# Nanobody design against a mycobacterial ANTAR domain-containing protein

The surface this nanobody covers is a helical face of an ANTAR domain-containing protein from Mycobacteriaceae. It is rich in alanine, with a few larger nonpolar side chains and a scattering of charged and polar ones.

Target sequence: MHAQATRTELDTAVGVLMGRRHCSAATAFAEIAEAARQTGIGATALSRALISLASGVSGRFDHRDEVESRWGEVLGLAKRAGGPDPSSDVSSAASR

Starting nanobody (VHH): EVQLVESGGGLVQAGGSLRLSCVASGIGANVDFMAWYRQPPGNERDWVATIYSKYITYADSVKGRFTVSRDNAKNTLYLQMNSLEPEDTATYYCWDVRNRIWGQGTLVTVSS

The two are predicted to dock like this:
């Protein structure tokens, strides 16, 4: 159950990175592993957050700031200029 | 509750080989998503290799000389190190990516 869901989320996040970076699956897994080491955030949690960000989830979700800082530019999101970000008010509901 | 124990380090002459082992134990332990790191004396811990499922990637400095493998039945990760150079001298650590657990390390010393 949880092992299956965990693997599916990791594989999906790997696919997102492969598509955006044009890198191998092994390279994408290593990037997620290094992010987990550097941040102390679990690889599954980082993968969920990356998937949410890549999917265009407009609200708050766990670890949004970290994954946006780390992969926002890769996902084409770092170019948003300027204005206040309204996403902060829904994060707790969405993260459940 | 997951524990990692590395072994197989030692003193070896340049050009030699060593095989390191990392045994994972405890509830939920497996070696499906693992990495090897090394810490040269007086330096920061450097990435060596990462394995997830069948996918393996290596740092450029070790490609062609080091090989990662695993035995899932024994919950054991291996690092085969060939053509060792003095610059490979370090304490080698395994890292469980999912559980964020380090082993205690095993020292490899490569003499010229």
């Amino acid at each position: 159950m949880h092992a299956q869901a965990t693997r599916t989320e990791l594989d999906t996040a790997v696919g997102v990175l492969m598509g955006r970076r044009h890198c191998s699956a092994a390279t994408a897994f290593a990037e997620i592993a290094e992010a987990a080491r550097q941040t102390g955030i679990g690889a599954t949690a980082l993968s969920r957050a990356l998937i949410s960000l890549a999917s265009g989830v407009s609200g708050r979700f766990d670890h949004r700031d970290e994954v946006e800082s780390r992969w926002g530019e890769v996902l084409g999101l770092a170019k948003r200029a300027g204005g206040p970000d309204p996403s902060s008010d829904v994060s707790s509901a969405a993260s459940r | 509750e997951v524990q990692l124990v590395e072994s197989g380090g030692g003193l070896v002459q340049a050009g030699g080989s060593l095989r390191l082992s990392c045994v994972a134990s405890g509830i939920g332990a497996n070696v499906d998503f693992m990495a090897w790191y090394r810490q040269p004396p007086g330096n920061e811990r450097d990435w060596v290799a990462t394995i997830y499922s069948k996918y393996i990637t290596y740092a450029d400095s070790v490609k062609g000389r080091f090989t990662v493998s695993r035995d899932n039945a024994k919950n054991t990760l291996y690092l085969q190190m060939n053509s060792l150079e003095p610059e490979d001298t370090a304490t080698y650590y395994c890292w469980d990516v999912r559980n964020r657990i380090w082993g205690q390390g095993t020292l490899v010393t490569v003499s010229s």

All structures and effects described here come from computational prediction, assessed at the interface, and none is measured. Numbering runs sequentially along each chain and follows no antibody scheme. Swaps are always in the binder, and each mutant is built on and compared with the working design, the best one so far. At first this is the starting nanobody, which the model cannot place on the target with confidence.

## CDR2 and the neighbouring loops

The first mutant combines Thr50 to Trp, Tyr52 to Met and Trp95 to Glu, and the predicted binding call is a loss. The swaps add bulk to CDR2, remove an aromatic ring nearby and put an acid in CDR3. Neither design has a reliable pose, so no contact can be blamed.

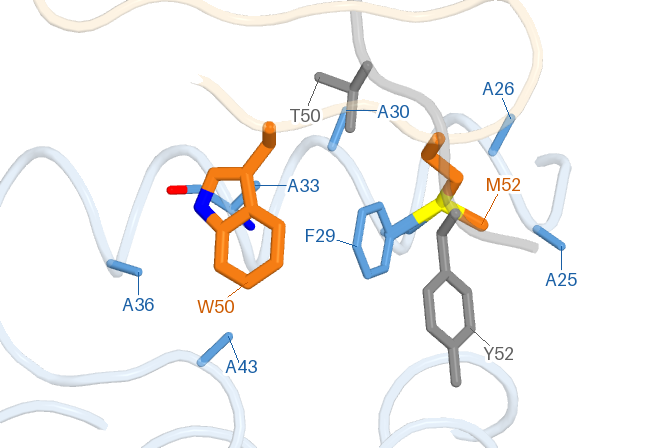
Tyr52 to Met and Thr50 to Trp near target Ala26, Phe29 and Ala30, with old side chains in gray, new ones in orange and target residues in blue. These views use one predicted model apiece and draw its polar contacts as dashes; the text goes by what most predictions agree on, which may be fewer bonds.

Given Thr50 to Ser and Trp95 to Thr, the mutant is expected to fall short of the working design in binding. Both side chains shrink, leaving less nonpolar surface to bury, but the placement is too uncertain to tell whether that is the cause.

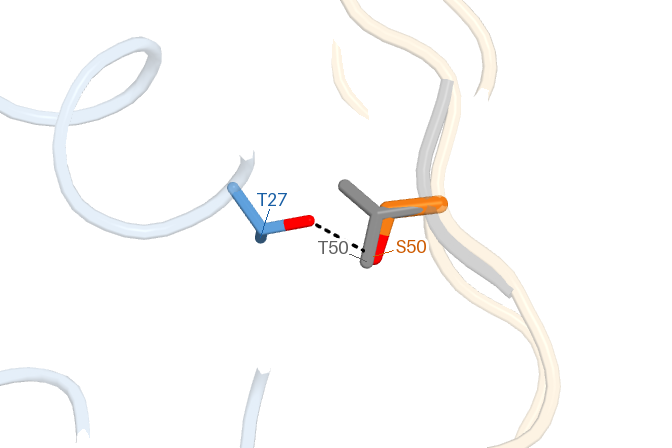
Thr50 to Ser near target Thr27, with the old binder laid onto the new pose.

In silico, Phe33 to Ile with Thr57 to Phe should lower affinity. CDR1 gives up an aromatic ring and CDR2 acquires one, and the binder still has no settled position on the target.

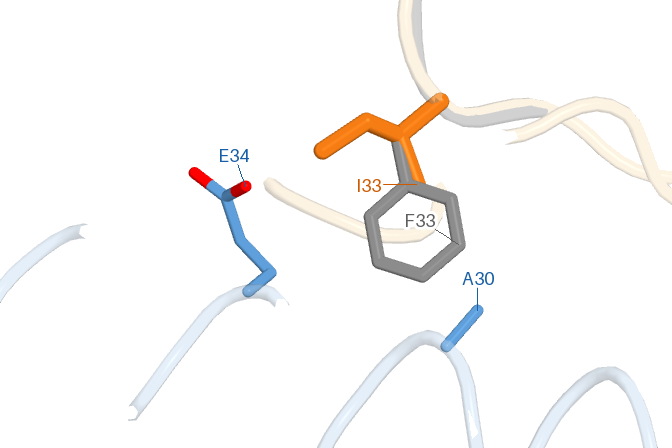
Phe33 to Ile near target Ala30 and Glu34, with the old binder superposed on the new pose.

Versus the working design, a mutant with Tyr52 to Thr and Arg100 to Gln is predicted to bind worse. It sheds a ring in CDR2 and a positive charge in CDR3, with no dependable contacts to show which matters.

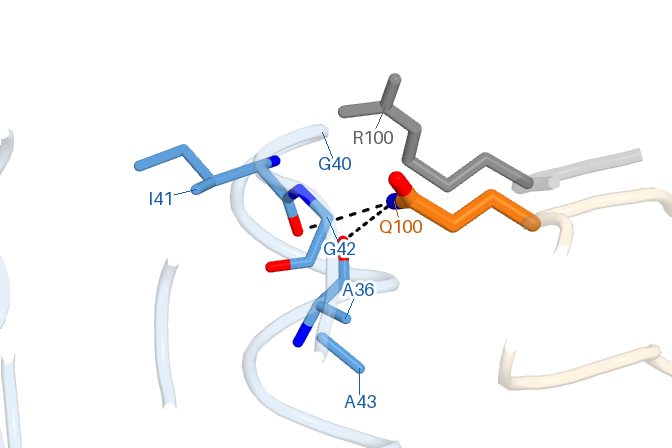
Arg100 to Gln beside target Gly40, Ile41 and Gly42.

If the binder takes Tyr52 to Trp and Thr57 to Asn, it is expected to bind less strongly. A larger ring and a polar amide in CDR2 leave the pose unresolved.

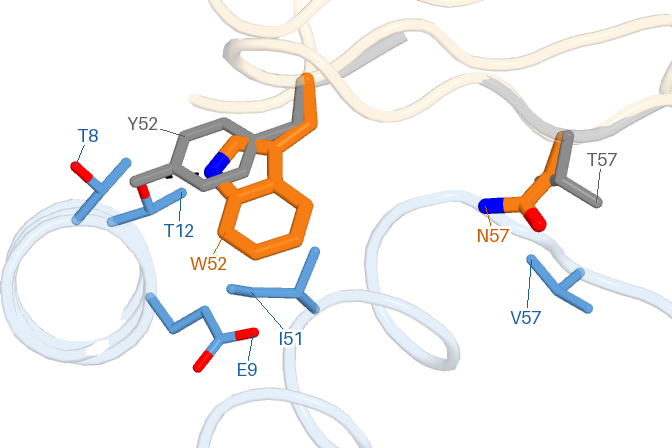
Tyr52 to Trp and Thr57 to Asn near target Thr8, Glu9 and Thr12, with the old binder laid onto the new pose.

For predicted binding, Phe33 to Tyr together with Tyr52 to Thr is harmful. The first swap adds only a hydroxyl, while the second removes a whole ring. Again there is no trustworthy interface to interpret.

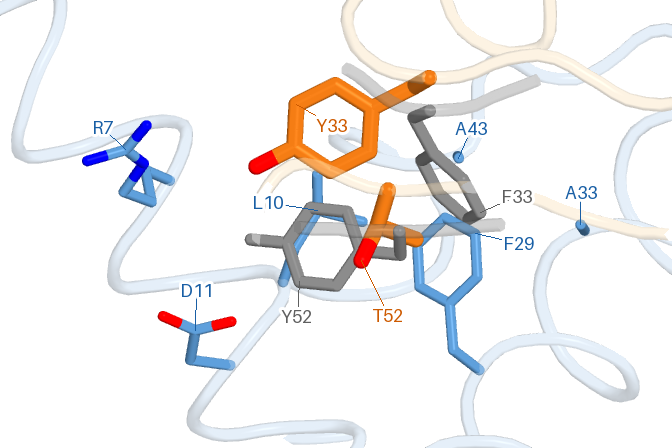
Phe33 to Tyr and Tyr52 to Thr near target Arg7, Leu10, Asp11 and Phe29.

The computed call for Ser53 to Gly and Thr57 to Ile is a loss. Glycine tends to loosen a loop and isoleucine adds nonpolar bulk, but the model remains unsure where the binder sits. The starting sequence is still the working design.

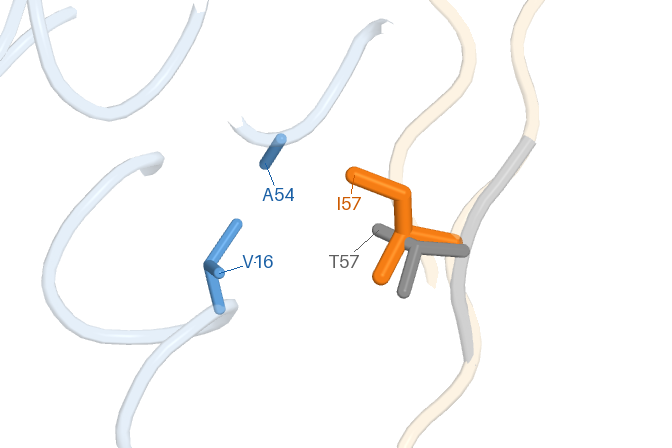
Thr57 to Ile near target Val16 and Ala54, with the old binder superposed on the new pose.

## The target's N-terminal helix and the patch around its Ala26

Given Asp32 to Glu and Arg98 to Phe, the mutant is expected to surpass the working design in binding by a wide margin. A confident pose appears, in which Glu32 in CDR1 forms a salt bridge with target Arg7 and Phe98 in CDR3 rests against target Thr6 and Leu10. A ring plausibly suits that nonpolar spot better than an arginine, whose charge would also lie near the target's Arg7. The two swaps cannot be separated here, and both enter the working design.

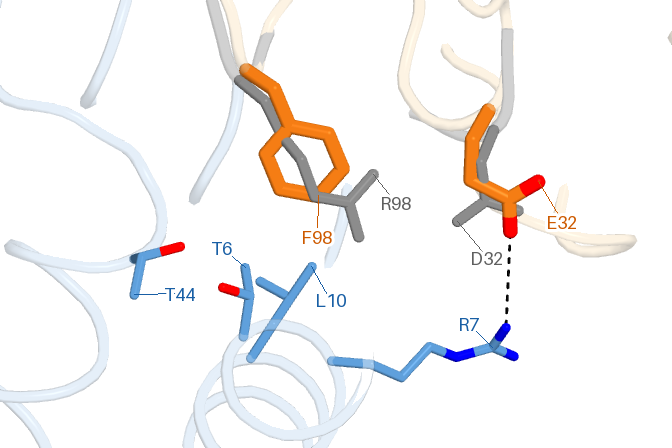
Arg98 to Phe and Asp32 to Glu with target Thr6, Arg7, Leu10 and Thr44.

In silico, Ser53 to Arg with Tyr55 to Val should weaken binding. Ser53 has no lasting target contact, whereas Arg53 pairs with target Asp11 but also comes close to the like charge of target Arg7. Tyr55 lies across target Ala25, Ala26 and Phe29, and the shorter valine no longer reaches Ala25. Repulsion, reduced coverage or both may outweigh the new salt bridge.

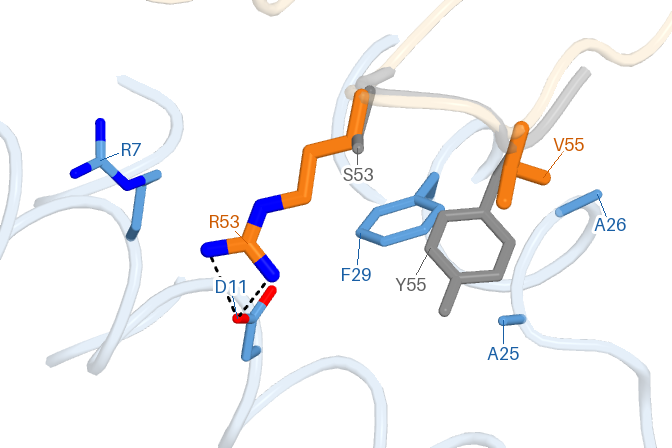
Tyr55 to Val and Ser53 to Arg with target Arg7, Asp11, Ala25, Ala26 and Phe29.

Against the working design, Ile56 to Thr plus Thr57 to Pro is predicted to bind far worse. Position 56 loses a faint touch on target Ala26, while Pro57 keeps the threonine's contact with Ala26 and adds target Ala30. These contacts do not explain so large a drop. Proline lacks a backbone NH and may disturb this strand of CDR2.

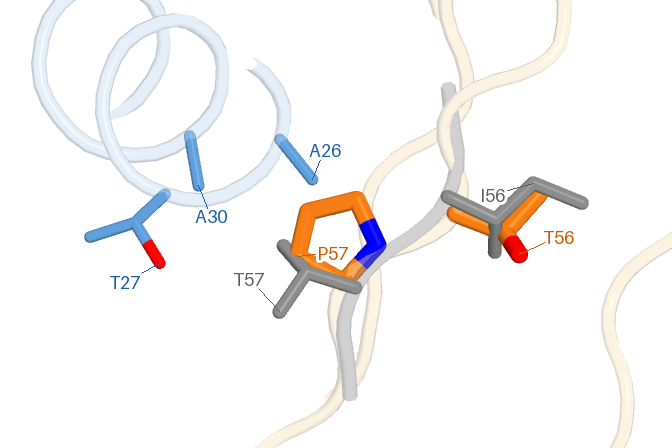
Thr57 to Pro and Ile56 to Thr beside target Ala26, Thr27 and Ala30.

If the binder takes Phe33 to Leu, Tyr52 to Asn and Tyr55 to Asp, it is expected to bind much less strongly, and its pose becomes unreliable. In the working design all three rings touch target Phe29. Phe33 also meets target Leu10 and Ala33, Tyr52 meets Leu10, and Tyr55 covers Ala25 and Ala26. Removing the rings together, two of them for polar groups, probably dismantles the nonpolar centre of the interface.

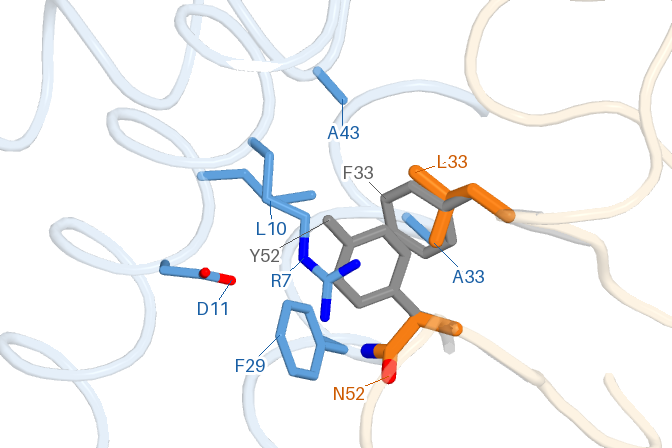
Phe33 to Leu and Tyr52 to Asn near target Leu10, Phe29 and Ala33, with the mutant laid onto the earlier design's pose.

## The edges of the site, at target Gly40 and Asp11

For modelled binding, Ile56 to Trp with Arg100 to Asn is detrimental. Arg100 hydrogen-bonds to the backbone of target Gly40 and lies along Ile41 and Gly42, while the shorter asparagine only grazes Gly40. Trp56, for all its size, merely brushes target Ala26 and Phe29, much as isoleucine brushes Ala26. Binder Thr50, Tyr52 and Trp95 pick up contacts with target Phe29, Asp11 and Ala33, respectively, apparently without making up the difference.

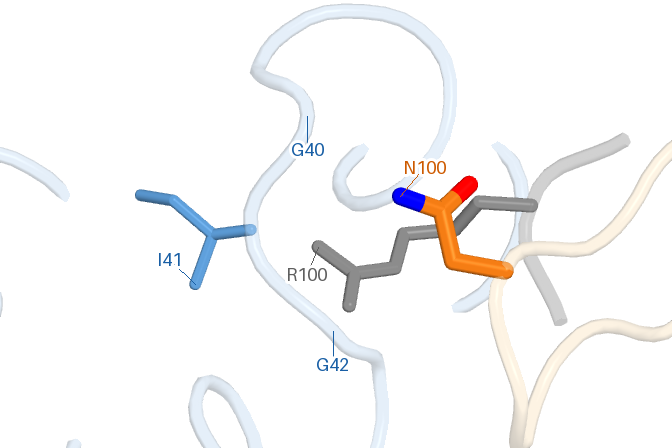
Arg100 to Asn beside target Gly40, Ile41 and Gly42.

The predicted call for Ser53 to Arg and Thr57 to Ala is a gain. Arg53 supplies a salt bridge to target Asp11 that serine cannot make, this time without crowding target Arg7. Ala57 keeps the contact with target Ala26, so a methyl group seems enough there. The earlier Arg53 mutant also carried Val55, which suggests that either the valine caused that loss or the arginine depends on its neighbours. Both swaps are carried forward.

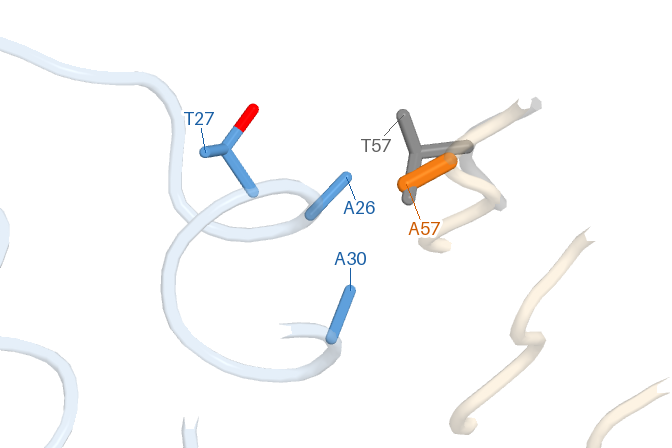
Thr57 to Ala next to target Ala26, Thr27 and Ala30.

Given Glu32 to Asp and Arg100 to Asn, the mutant is expected to bind less well than the working design. Aspartate preserves the salt bridge to target Arg7, so that pairing does not need the longer acid. Asn100 again gives up the hold on target Gly40 to Gly42, which is the likelier cost. Binder Thr50 gains contact with target Phe29, and Tyr52 meets and hydrogen-bonds to target Asp11, but the balance stays unfavorable.

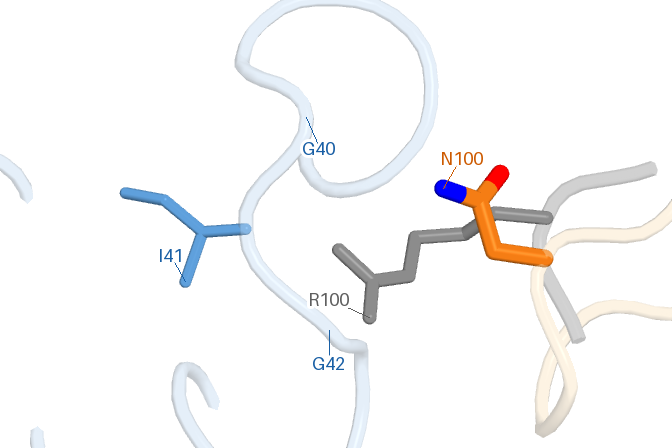
Arg100 to Asn and the target stretch from Gly40 to Gly42.

## The centre of the site, around target Phe29

In silico, Thr50 to Trp with Tyr52 to Phe should lower affinity sharply. Thr50 sits against target Ala30 and Tyr52 against target Leu10 and Phe29, but the mutant cannot be placed reliably. Tryptophan may be too large for a position so close to the helix. Phenylalanine also lacks the hydroxyl that could hydrogen-bond to target Asp11.

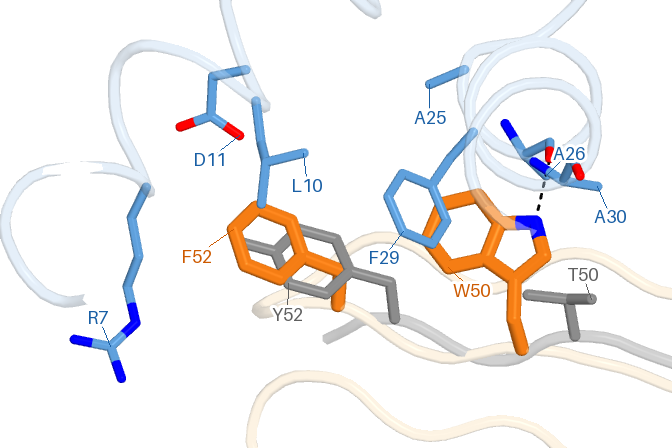
Tyr52 to Phe and Thr50 to Trp with target Leu10, Asp11, Phe29 and Ala30.

Versus the working design, the combination of Glu32 to Tyr, Tyr52 to Phe and Arg100 to Ser is predicted to bind far worse, again without a dependable pose. It removes the acid paired with target Arg7, the hydroxyl near target Asp11 and the long side chain reaching target Gly40. Phe52 is common to this mutant and the previous one, which casts suspicion on it without isolating its effect.

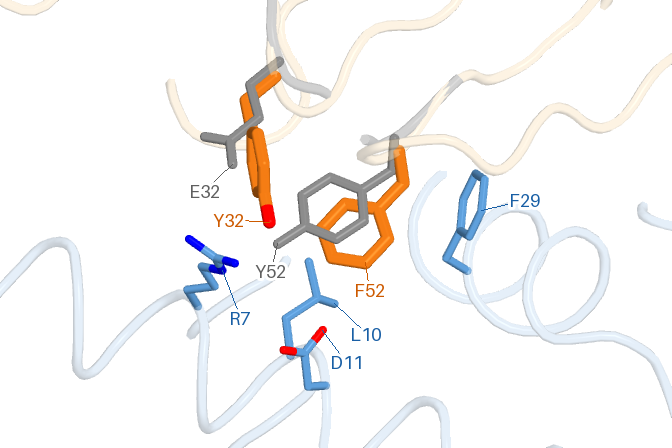
Tyr52 to Phe and Glu32 to Tyr near target Arg7, Leu10, Asp11 and Phe29.

If the binder takes Thr50 to Tyr, Ala57 to Val and Arg100 to Asn, it is expected to bind much more weakly. Tyr50 extends the threonine's contact with target Ala30 to Phe29 and Ala33, and hydrogen-bonds to target Glu34. Val57 stays on target Ala26, and binder Tyr37 and Tyr52 gain hydrogen bonds to target Arg37 and Asp11.

However, framework Trp47 comes off target Ala30, and Asn100 keeps only a glancing touch on target Gly40. The added bulk may prop the surfaces apart, though the contacts alone do not account for the size of the loss.

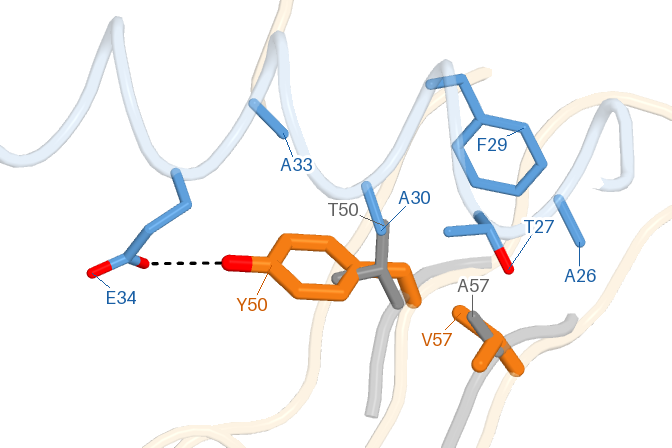
Thr50 to Tyr and Ala57 to Val with target Ala26, Phe29, Ala30 and Glu34.

For computed binding, Phe33 to Ile with Tyr55 to Ile is harmful. Ile33 retains target Leu10 and Phe29 but loses Ala33, and Ile55 retains only target Ala26. Binder Phe98 also leaves target Leu10, and Arg100 leaves target Ile41. Thr50 gains contact with target Phe29 and a hydrogen bond to the Ala26 backbone, and Tyr52 bonds to target Asp11. These gains seem insufficient to offset the thinner nonpolar packing.

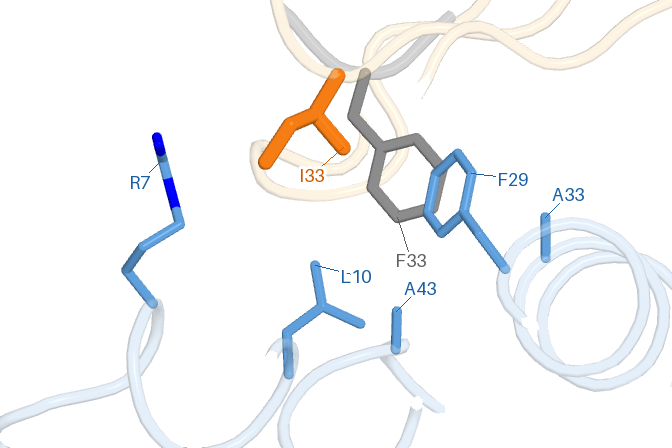
Phe33 to Ile among target Arg7, Leu10, Phe29 and Ala33.

The predicted call for Val31 to Leu, Phe33 to Ser and Arg100 to Asn is a gain, and the pose shifts. Ser33 gives up the ring's contacts with target Leu10 and Ala33, but still touches Phe29 and hydrogen-bonds to target Arg7. Position 31 has no steady target contact before or after, and Asn100 lets go of target Gly40 to Gly42.

Framework Glu44 now forms a salt bridge with target Arg37, and Thr50 meets target Phe29 and hydrogen-bonds to the Ala26 backbone. Meanwhile Tyr55 leaves target Phe29 and Phe98 leaves target Leu10. The small serine may let the binder settle into a position where Arg100 is dispensable, although no swap is tested alone. All three are kept.

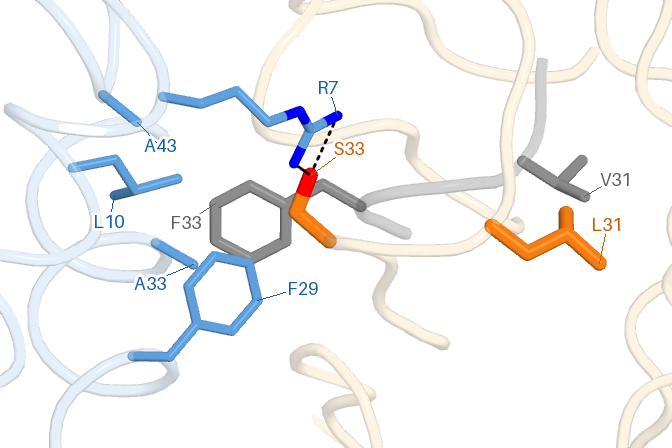
Phe33 to Ser and Val31 to Leu near target Arg7, Leu10, Phe29 and Ala33.

## The whole interface

That last mutant is the best design overall, with a confident modelled interface and far better predicted binding than the start. It carries Val31 to Leu, Asp32 to Glu, Phe33 to Ser, Ser53 to Arg, Thr57 to Ala, Arg98 to Phe and Arg100 to Asn.

Final nanobody: EVQLVESGGGLVQAGGSLRLSCVASGIGANLESMAWYRQPPGNERDWVATIYRKYIAYADSVKGRFTVSRDNAKNTLYLQMNSLEPEDTATYYCWDVFNNIWGQGTLVTVSS

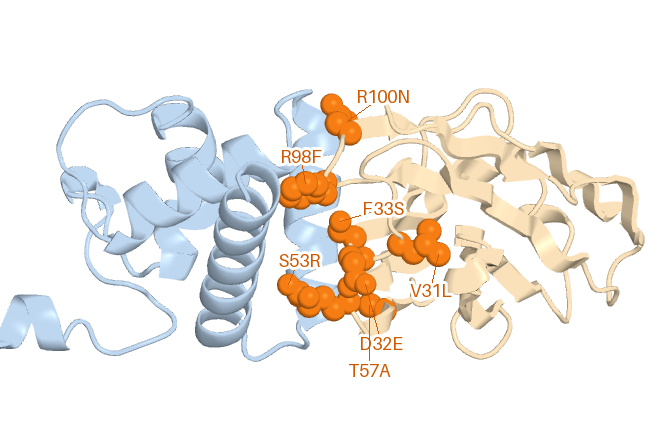
The final complex, with the target in pale blue, the binder in pale orange and side chains that differ from the start as orange spheres.

The predictions favor covering the target's nonpolar centre with a mix of rings and small side chains. Binder Tyr52 lies over target Val14, Ala25 and Phe29, and Tyr55 over Ala25 and Ala26. Val97 meets target Phe29 and Ala33, while Trp95 spans Ala33, Ala36 and Arg37. Positions 50 and 57, close against target Ala26 and Ala30, do best with small residues such as threonine and alanine, with Trp47 also resting on Ala30. At position 98, the favored residue is a phenylalanine against target Ala3, Thr6, Arg7 and Thr44.

The charged rim appears to want polar partners. Target Asp11 takes a salt bridge from Arg53 and a hydrogen bond from Tyr52. Target Arg7 hydrogen-bonds to Asn30 and Ser33, and its earlier salt bridge with Glu32 is not among the final contacts. The framework contributes too, with Glu44 pairing with target Arg37, Tyr37 and Trp102 lying against that arginine, and Tyr37 bonding to target Glu34.

Because swaps come in groups, the cautions are inferences. The predictions argue against large rings at position 50, proline at 57, replacing Tyr52 or Tyr55, and placing positive charge right beside target Arg7. Shortening Arg100 is favored only alongside Leu31 and Ser33, in the shifted pose.